Engineer: The surface this antibody Fv covers is a patch of helices and loops on the bromodomain of human bromodomain testis-specific protein, mixing aromatic and charged side chains.

The target is: VKVTEQLRHCSEILKEMLAKKHFSYAWPFYNPVDVNALGLHNYYDVVKNPMDLGTIKEKMDNQEYKDAYKFAADVRLMFMNCYKYNPPDHEVVTMARMLQDVFETHFSKI

The starting binder is: VH: QVQLQESGPGLVKPSQTLSLTCSFSGFPLTSIFEALGWIRQPSGKGLEWLAHIFGNDRKYYNPSLKSRLTISKDTSKNQVSLKITSVTAADTAVYFCARILFLDPYVDSWGQGTLVTVSS VL: DIQMTQSTSSLSASVGDRVTITCRASQSGIYIINWYQQKPGKAVKLLIYWTDDLESGVPSRFSGSGSGTDYTLTISSLQQEDFATYFCQQIRDFRLTFGQGTKLEIK

Computed backbone of the complex, before any changes:
């Protein structure tokens, strides 16, 4: 499968993750974590490379991903950051798992 | 049926601590996606979210006010309370109790509000 | 910190007019915008959620739209009962931010 077609499928996956169908659990990942507003003094000690869907969308729109694996790496980085920083019983971790199930299901078909 | 009823002091002197209580009924505050909190409105002005607390006791505060705010709950009384320290005239407002659903997300229920005036 | 700006604090219109109330986010991003109606002596009421979906019982003359930083609430044919203050609201990092409100006055 050509790289161009794989990246088109990645764009469709991103569009799905941002769709209304997933709003209930996707919205925490729309934008970068506002570390200062939340007073998360240790965030950057734990999360070395912040990532979010808004940033991923900008990178996709600016053609910054050279292949599907670079796209998937950013998506998985976003979820891993959430799992690393938050306690396992935090509501956002449950939301991350739900959204990651959507991502992995669609990405496995590429 | 969701009911939210605010209780507050009416009048508070500057530099004192403002204490508010919300009595709630018609739902258990037990979901990790459901919070009860406080939104205020100075006369003729907009709405300002202050804080909320989830059933699992996780708390969020407006960052511009965080050092002055304390939210807590007493599940045995079906009550959520807010304290605001070191009040000034800028804290004069109608204070609303509100239920926030985070799987939606939006504020789905509002109390009628209680006026608190900070005056010397 | 995200600010939601409703540039018009008060707006006058006649019954039957098309009215548009705007809401602008201070930063770029992906937003879900909700709209609320406040009338004196009444509980605040959700009108629109998820930017453009009507809450149950809200008349179809109300609609929401927008993308990016710019969002609108539209009343297609203003009715006497629509006299109220309207607020937009966004959520980010489990924190809520409201616009300053737009008071709609009917001539």
């Amino acid at each position: 499968v050509k790289v161009t077609e794989q990246l088109r499928h990645c764009s469709e996956i991103l569009k799905e993750m941002l769709a209304k169908k997933h709003f209930s659990y996707a919205w925490p990942f729309y934008n970068p974590v506002d570390v200062n507003a939340l007073g998360l003094h240790n965030y950057y000690d734990v999360v070395k490379n912040p990532m979010d869907l808004g940033t991923i969308k900008e990178k996709m729109d600016n053609q910054e991903y050279k292949d599907a694996y670079k796209f998937a790496a950013d998506v998985r980085l976003m979820f891993m950051n959430c799992y690393k920083y938050n306690p396992p019983d935090h509501e956002v971790v449950t939301m991350a798992r739900m959204l990651q199930d959507v991502f992995e299901t669609h990405f496995s078909k590429i | 049926q969701v009911q939210l009823q605010e209780s507050g002091p009416g009048l508070v002197k500057p530099s004192q601590t403002l204490s508010l209580t919300c009595s709630f009924s018609g739902f258990p505050l037990t979901s990790i996606f459901e919070a009860l909190g406080w939104i205020r409105q100075p006369s003729g002005k907009g709405l300002e979210w202050l804080a909320h607390i989830f059933g699992n006791d996780r708390k969020y505060y407006n960052p511009s006010l965080k050092s002055r705010l304390t939210i807590s709950k007493d599940t045995s009384k079906n009550q959520v309370s807010l304290k605001i320290t070191s009040v000034t005239a800028a804290d004069t407002a109608v204070y609303f109790c509100a239920r926030i659903l985070f799987l939606d997300p939006y504020v789905d229920s509002w109390g009628q509000g209680t006026l608190v005036t900070v005056s010397s | 910190d995200i600010q939601m700006t409703q540039s018009t604090s008060s707006l006058s219109a006649s019954v039957g007019d098309r009215v548009t109330i705007t809401c602008r986010a201070s930063q770029s991003g992906i937003y879900i915008i909700n709209w609320y109606q406040q009338k004196p002596g009444k509980a605040v009421k959700l009108l629109i959620y998820w930017t453009d979906d009507l809450e149950s019982g809200v008349p179809s003359r109300f609609s929401g739209s927008g993308s990016g930083t710019d969002y609108t609430l539209t009343i297609s044919s203003l009715q006497q009962e629509d006299f109220a203050t309207y607020f937009c609201q966004q959520i980010r990092d489990f924190r809520l931010t409201f616009g300053q409100g737009t008071k709609l006055e009917i001539k």

Analyst: Every structure and outcome here is computed, with no experimental measurement behind it. Numbering runs sequentially along each chain. Binder residues are marked heavy or light, and the rest are the target's.

Engineer: Does heavy I32L + light I30Q make it a weaker binder?

Analyst: Yes, it is predicted to be far weaker. Light Gln30 loses isoleucine's packing against Leu18 and Gly54, and heavy Leu32 only grazes Glu91. Heavy Arg58 also loses its salt bridges to Asp89 and Glu91. Either mutation could be responsible.

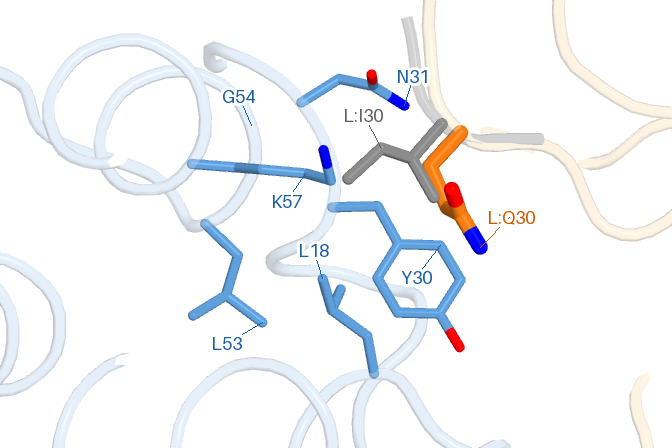
Light I30Q near target Leu18, Tyr30 and Gly54, with the old side chain gray, the new one orange and target residues blue. Each close-up shows one of several predicted models, with close polar atoms joined by dashes; the discussion ignores those that don't recur across predictions.

Engineer: Compare heavy I32M + D104K with the parent, our best design so far. Which binds more tightly?

Analyst: The candidate, by prediction, so it becomes the parent. Heavy Met32 rests against Glu91 as isoleucine does, and heavy Lys104 brushes Ser24, where aspartate has no steady contact. These small differences don't explain the gain.

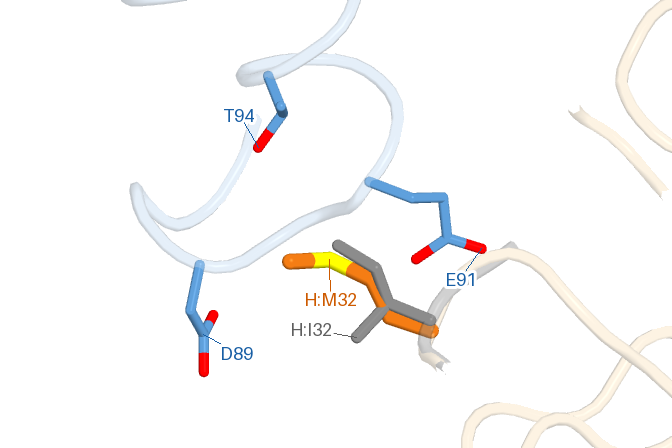
Heavy I32M beside target Asp89, Glu91 and Thr94.

Engineer: Would heavy M32H + light R92M be a stronger or a weaker candidate?

Analyst: Neither; predicted binding is about equal, so the parent stays. Heavy His32 has little hold on Glu91. Light Met92 keeps the Asn31 contact but loses arginine's hydrogen bond to the Pro32 backbone. New packing of light Ile30 against Gly54 may compensate.

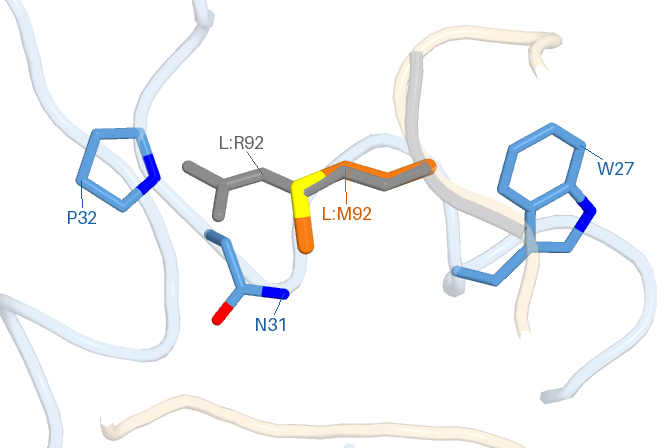
Light R92M beside target Trp27, Asn31 and Pro32.

Engineer: Does heavy P105I + light I30Y weaken binding?

Analyst: Yes, in the prediction. Heavy Ile105 adds Phe23 to proline's Trp27 contact, while light Tyr30 trades Leu18 for Gly54 and Lys57. Light Arg95 loses its salt bridge to Asp34, and the losses may outweigh the added packing.

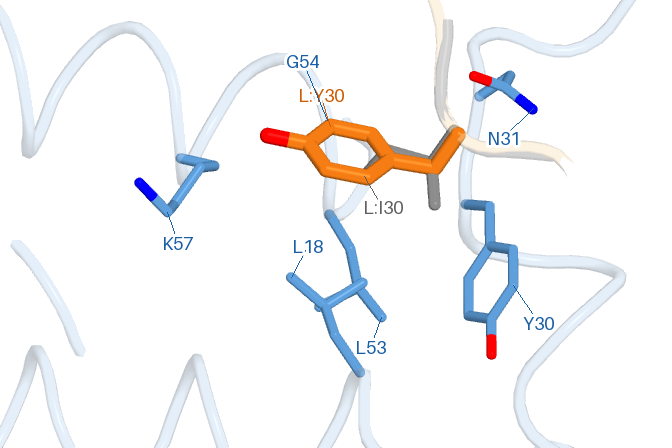
Light I30Y among target Leu18, Tyr30, Gly54 and Lys57.

Engineer: Which binds more tightly, heavy R58T + light D53W or the parent?

Analyst: The parent, by a wide computed margin. Heavy Thr58 meets Glu91 without arginine's two salt bridges, and light Trp53 replaces a salt bridge to Lys20 with packing. Removing complementary charges at both sites probably hurts.

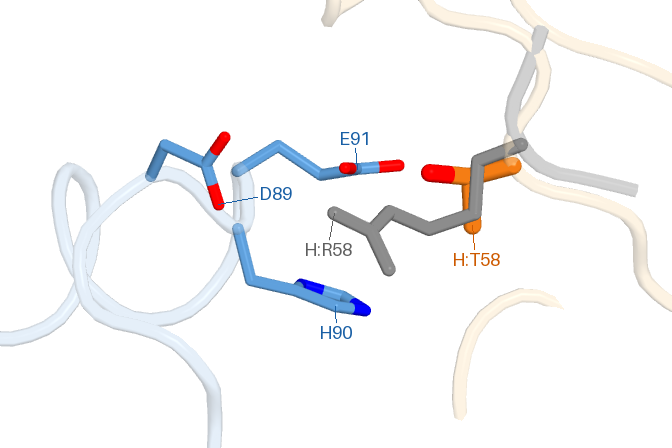
Heavy R58T beside target Asp89, His90 and Glu91.

Engineer: Would heavy Y60W + light D53Q + light R92L be stronger or weaker?

Analyst: Much weaker, the prediction suggests. Heavy Trp60 hydrogen-bonds to Glu91 instead of His90. Light Gln53 gives up the Lys20 salt bridge, light Leu92 loses the Pro32 backbone bond, and light Arg95 no longer pairs with Asp34. The lost polar contacts are a plausible cause.

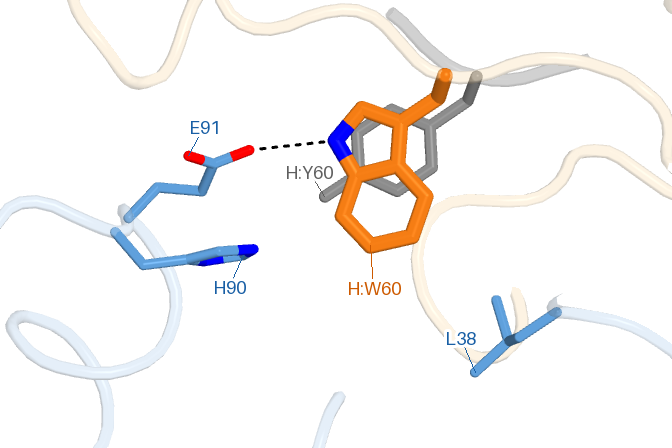
Heavy Y60W beside target Leu38, His90 and Glu91.

Engineer: Does heavy M32S + light D93N make a weaker binder?

Analyst: Yes, modelled binding drops. Light Asn93 removes a negative charge near Asp34 and adds a bond to the Pro32 backbone, but light Arg92 loses its own bond there and light Arg95 its salt bridge. The short heavy Ser32 hardly reaches Glu91. Relieving repulsion apparently isn't enough.

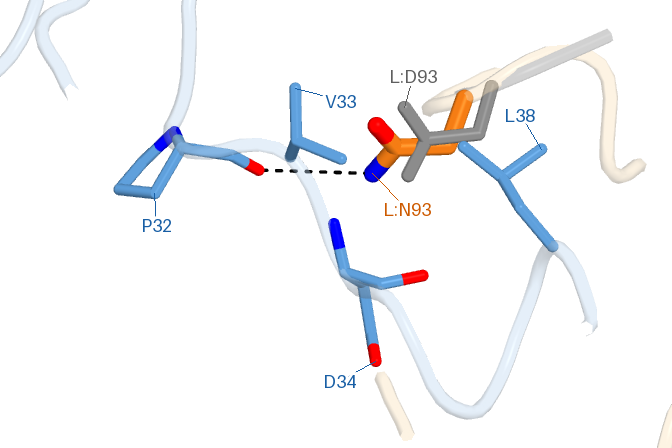
Light D93N beside target Pro32, Val33, Asp34 and Leu38.

Engineer: Set heavy F102I + light D52Q + light D93V against the parent. Which holds tighter?

Analyst: The parent is expected to. Heavy Ile102 keeps its Trp27 contacts and adds Glu91. However, light Gln52 forfeits a salt bridge to Lys20, and light Val93 exchanges Leu38 and the Asp34 backbone bond for Trp27 and Pro28. The new packing seems not to repay those losses.

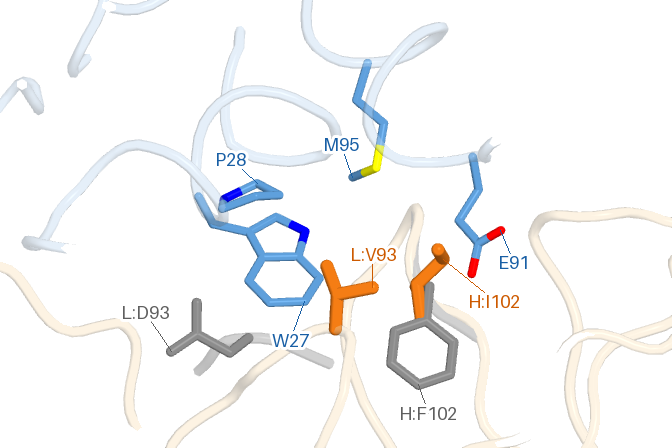
Light D93V and heavy F102I near target Trp27, Pro28 and Glu91, with the old binder laid onto the new pose.

Engineer: Is light I32M + R92F a stronger or a weaker candidate?

Analyst: Far weaker, as modelled. Light Met32 keeps Phe23 but loses Tyr30. Light Phe92 lies against Asn31 and Asp34, but its ring cannot supply arginine's hydrogen bond to Pro32. Light Arg95's salt bridge also disappears, which may contribute.

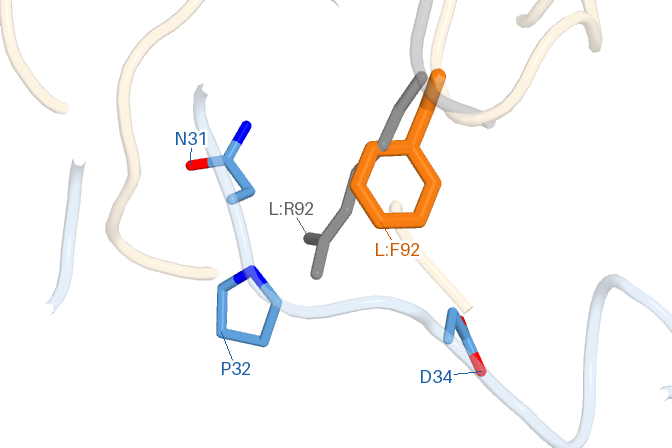
Light R92F beside target Asn31, Pro32 and Asp34.

Engineer: Does heavy F54Y + light I32V + light D93W weaken the binder?

Analyst: Yes, predicted binding falls sharply. Heavy Tyr54 and light Val32 keep their predecessors' contacts. Light Trp93 trades the Asp34 backbone bond for others at Pro28, Asn31 and Pro32. Meanwhile light Phe94 leaves Trp27 and heavy Arg58 loses its Asp89 bridge, so the added bulk may disturb the fit.

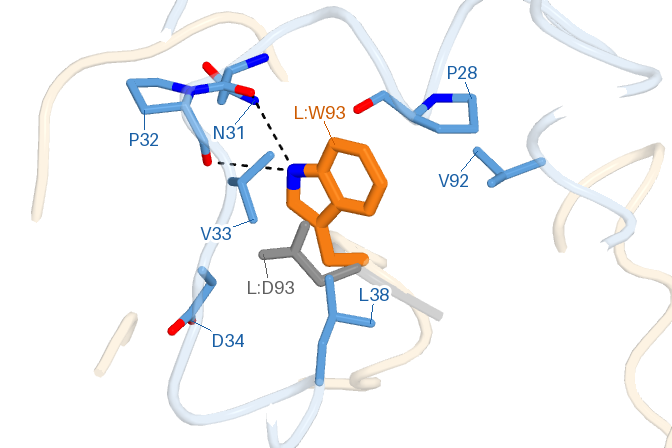
Light D93W among target Pro28, Asn31, Pro32, Asp34 and Leu38.

Engineer: Between heavy F102H + light I32W + light W50F and the parent, which binds better?

Analyst: The parent, with a large predicted lead. Heavy His102 retains Trp27, light Trp32 adds Lys20 and a hydrogen bond to Tyr30, and light Phe50 touches Lys20 as well as Phe23. The cost may lie elsewhere: heavy Arg58 loses its Asp89 bridge and light Phe94 its Glu91 contact.

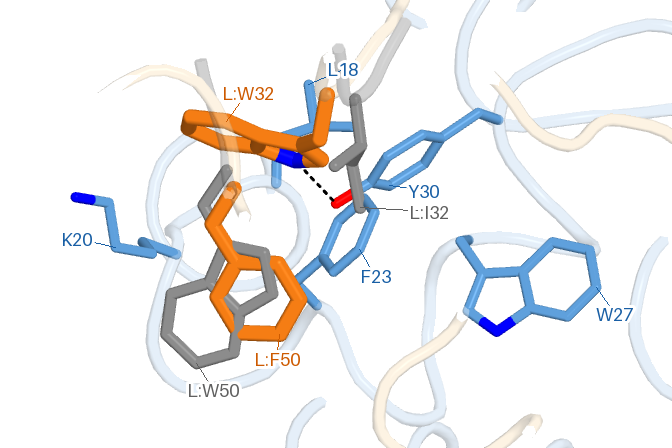
Light I32W + W50F near target Lys20, Phe23 and Tyr30.

Engineer: Would heavy F102L + heavy P105I + light I91M be stronger or weaker?

Analyst: Stronger, by prediction, and it becomes the parent. Heavy Leu102 keeps the packing and backbone hydrogen bond with Trp27 while adding Glu91 and Met95. Heavy Ile105 again gains Phe23, and light Met91 stays on Trp27. Broader nonpolar packing probably helps, though no single mutation can take the credit.

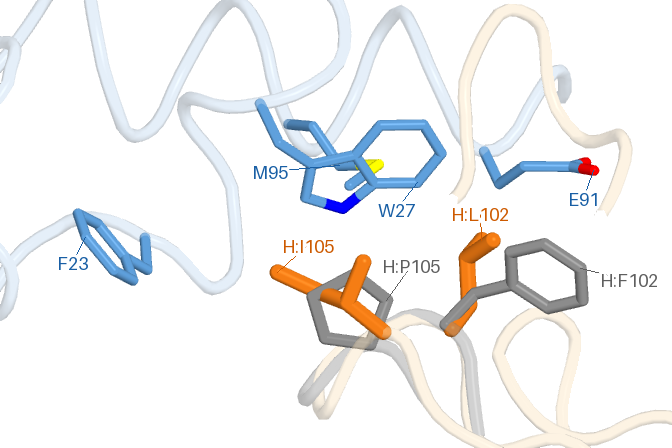
Heavy F102L + P105I near target Phe23, Trp27, Glu91 and Met95.

Engineer: Does heavy R58L + light I30Y make this parent weaker?

Analyst: Yes, computed binding is much weaker. Heavy Leu58 keeps His90 but cannot form salt bridges with Asp89 or Glu91, and light Tyr30 again loses Leu18. As with threonine at heavy 58, the missing charge is a likely factor.

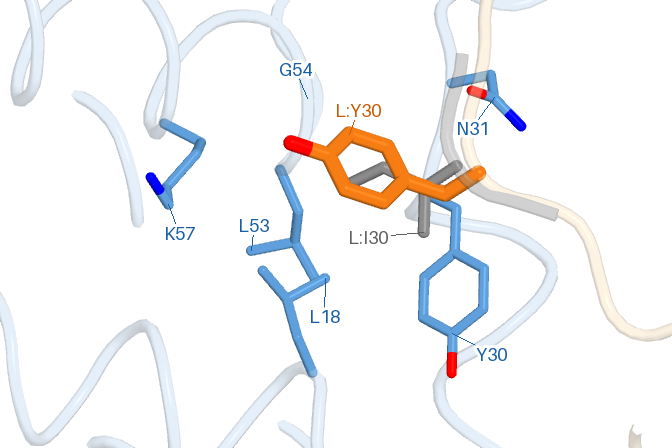
Light I30Y near target Leu18, Tyr30, Asn31 and Gly54.

Engineer: Compare heavy F54L + N56S with the parent. Which binds more tightly?

Analyst: The candidate is predicted to, so both mutations carry forward. Heavy Leu54 settles against Glu91, which phenylalanine only skims, while heavy Ser56 gives up asparagine's hydrogen bond to it. Light Phe94 gains Glu91 and Met95. Closer packing may outweigh the lost bond.

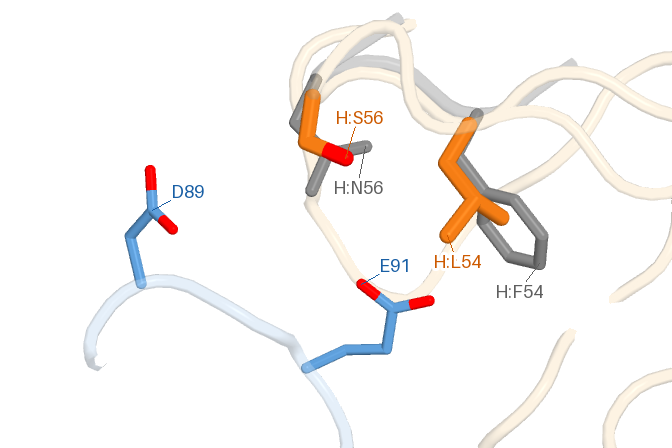
Heavy F54L + N56S beside target Asp89 and Glu91.

Engineer: Would heavy L36V + S56N + I105M be a stronger or a weaker candidate?

Analyst: Weaker, it seems from the prediction. Heavy 36 makes no steady contact either way, and heavy Asn56 restores the Glu91 bond. But heavy Met105 loses Phe23 and heavy Leu102 its packing against Trp27, suggesting that covering those rings matters more.

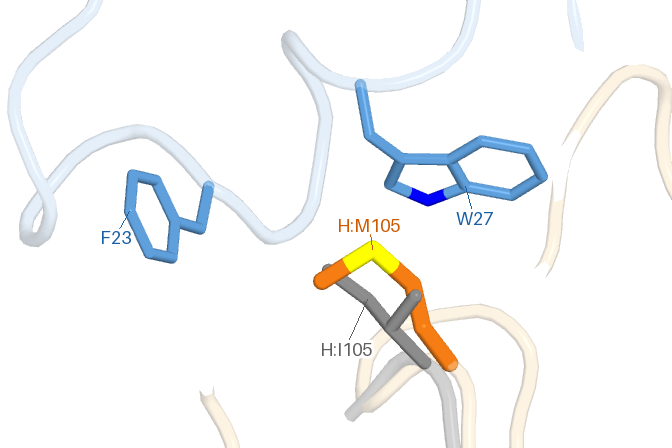
Heavy I105M beside target Phe23 and Trp27.

Engineer: Which design is best overall?

Analyst: The one carrying heavy I32M + F54L + N56S + F102L + D104K + P105I and light I91M. It is predicted to bind far better than the start, with a confidently modelled interface.

Its sequence is: VH: QVQLQESGPGLVKPSQTLSLTCSFSGFPLTSMFEALGWIRQPSGKGLEWLAHILGSDRKYYNPSLKSRLTISKDTSKNQVSLKITSVTAADTAVYFCARILLLKIYVDSWGQGTLVTVSS VL: DIQMTQSTSSLSASVGDRVTITCRASQSGIYIINWYQQKPGKAVKLLIYWTDDLESGVPSRFSGSGSGTDYTLTISSLQQEDFATYFCQQMRDFRLTFGQGTKLEIK

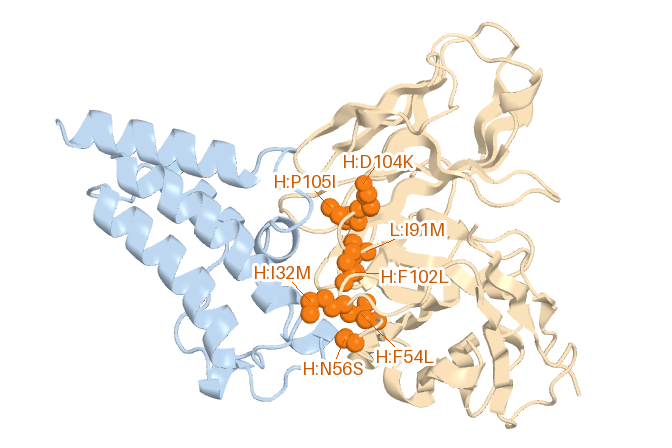
The final complex, with the target pale blue, the binder pale orange and side chains that differ from the start as orange spheres.

Engineer: What does this target want from a binder?

Analyst: The predictions favor nonpolar cover for its exposed rings: heavy Leu102, heavy Ile105, light Met91 and light Phe94 around Trp27, with light Ile30, light Ile32 and light Trp50 across Phe23 and Tyr30. Heavy Met32, heavy Phe33 and heavy Leu54 pack around Glu91, and heavy Tyr60 hydrogen-bonds to it.

They also favor complementary charges: heavy Arg58 for Asp89 and Glu91, light Asp52 and light Asp53 for Lys20, and light Arg95 for Asp34. Since the mutations come in groups, each position's role is an inference. Still, the predictions argue against breaking those salt bridges or replacing light Ile30, light Ile32 or light Asp93, even when the substitute offers extra contacts.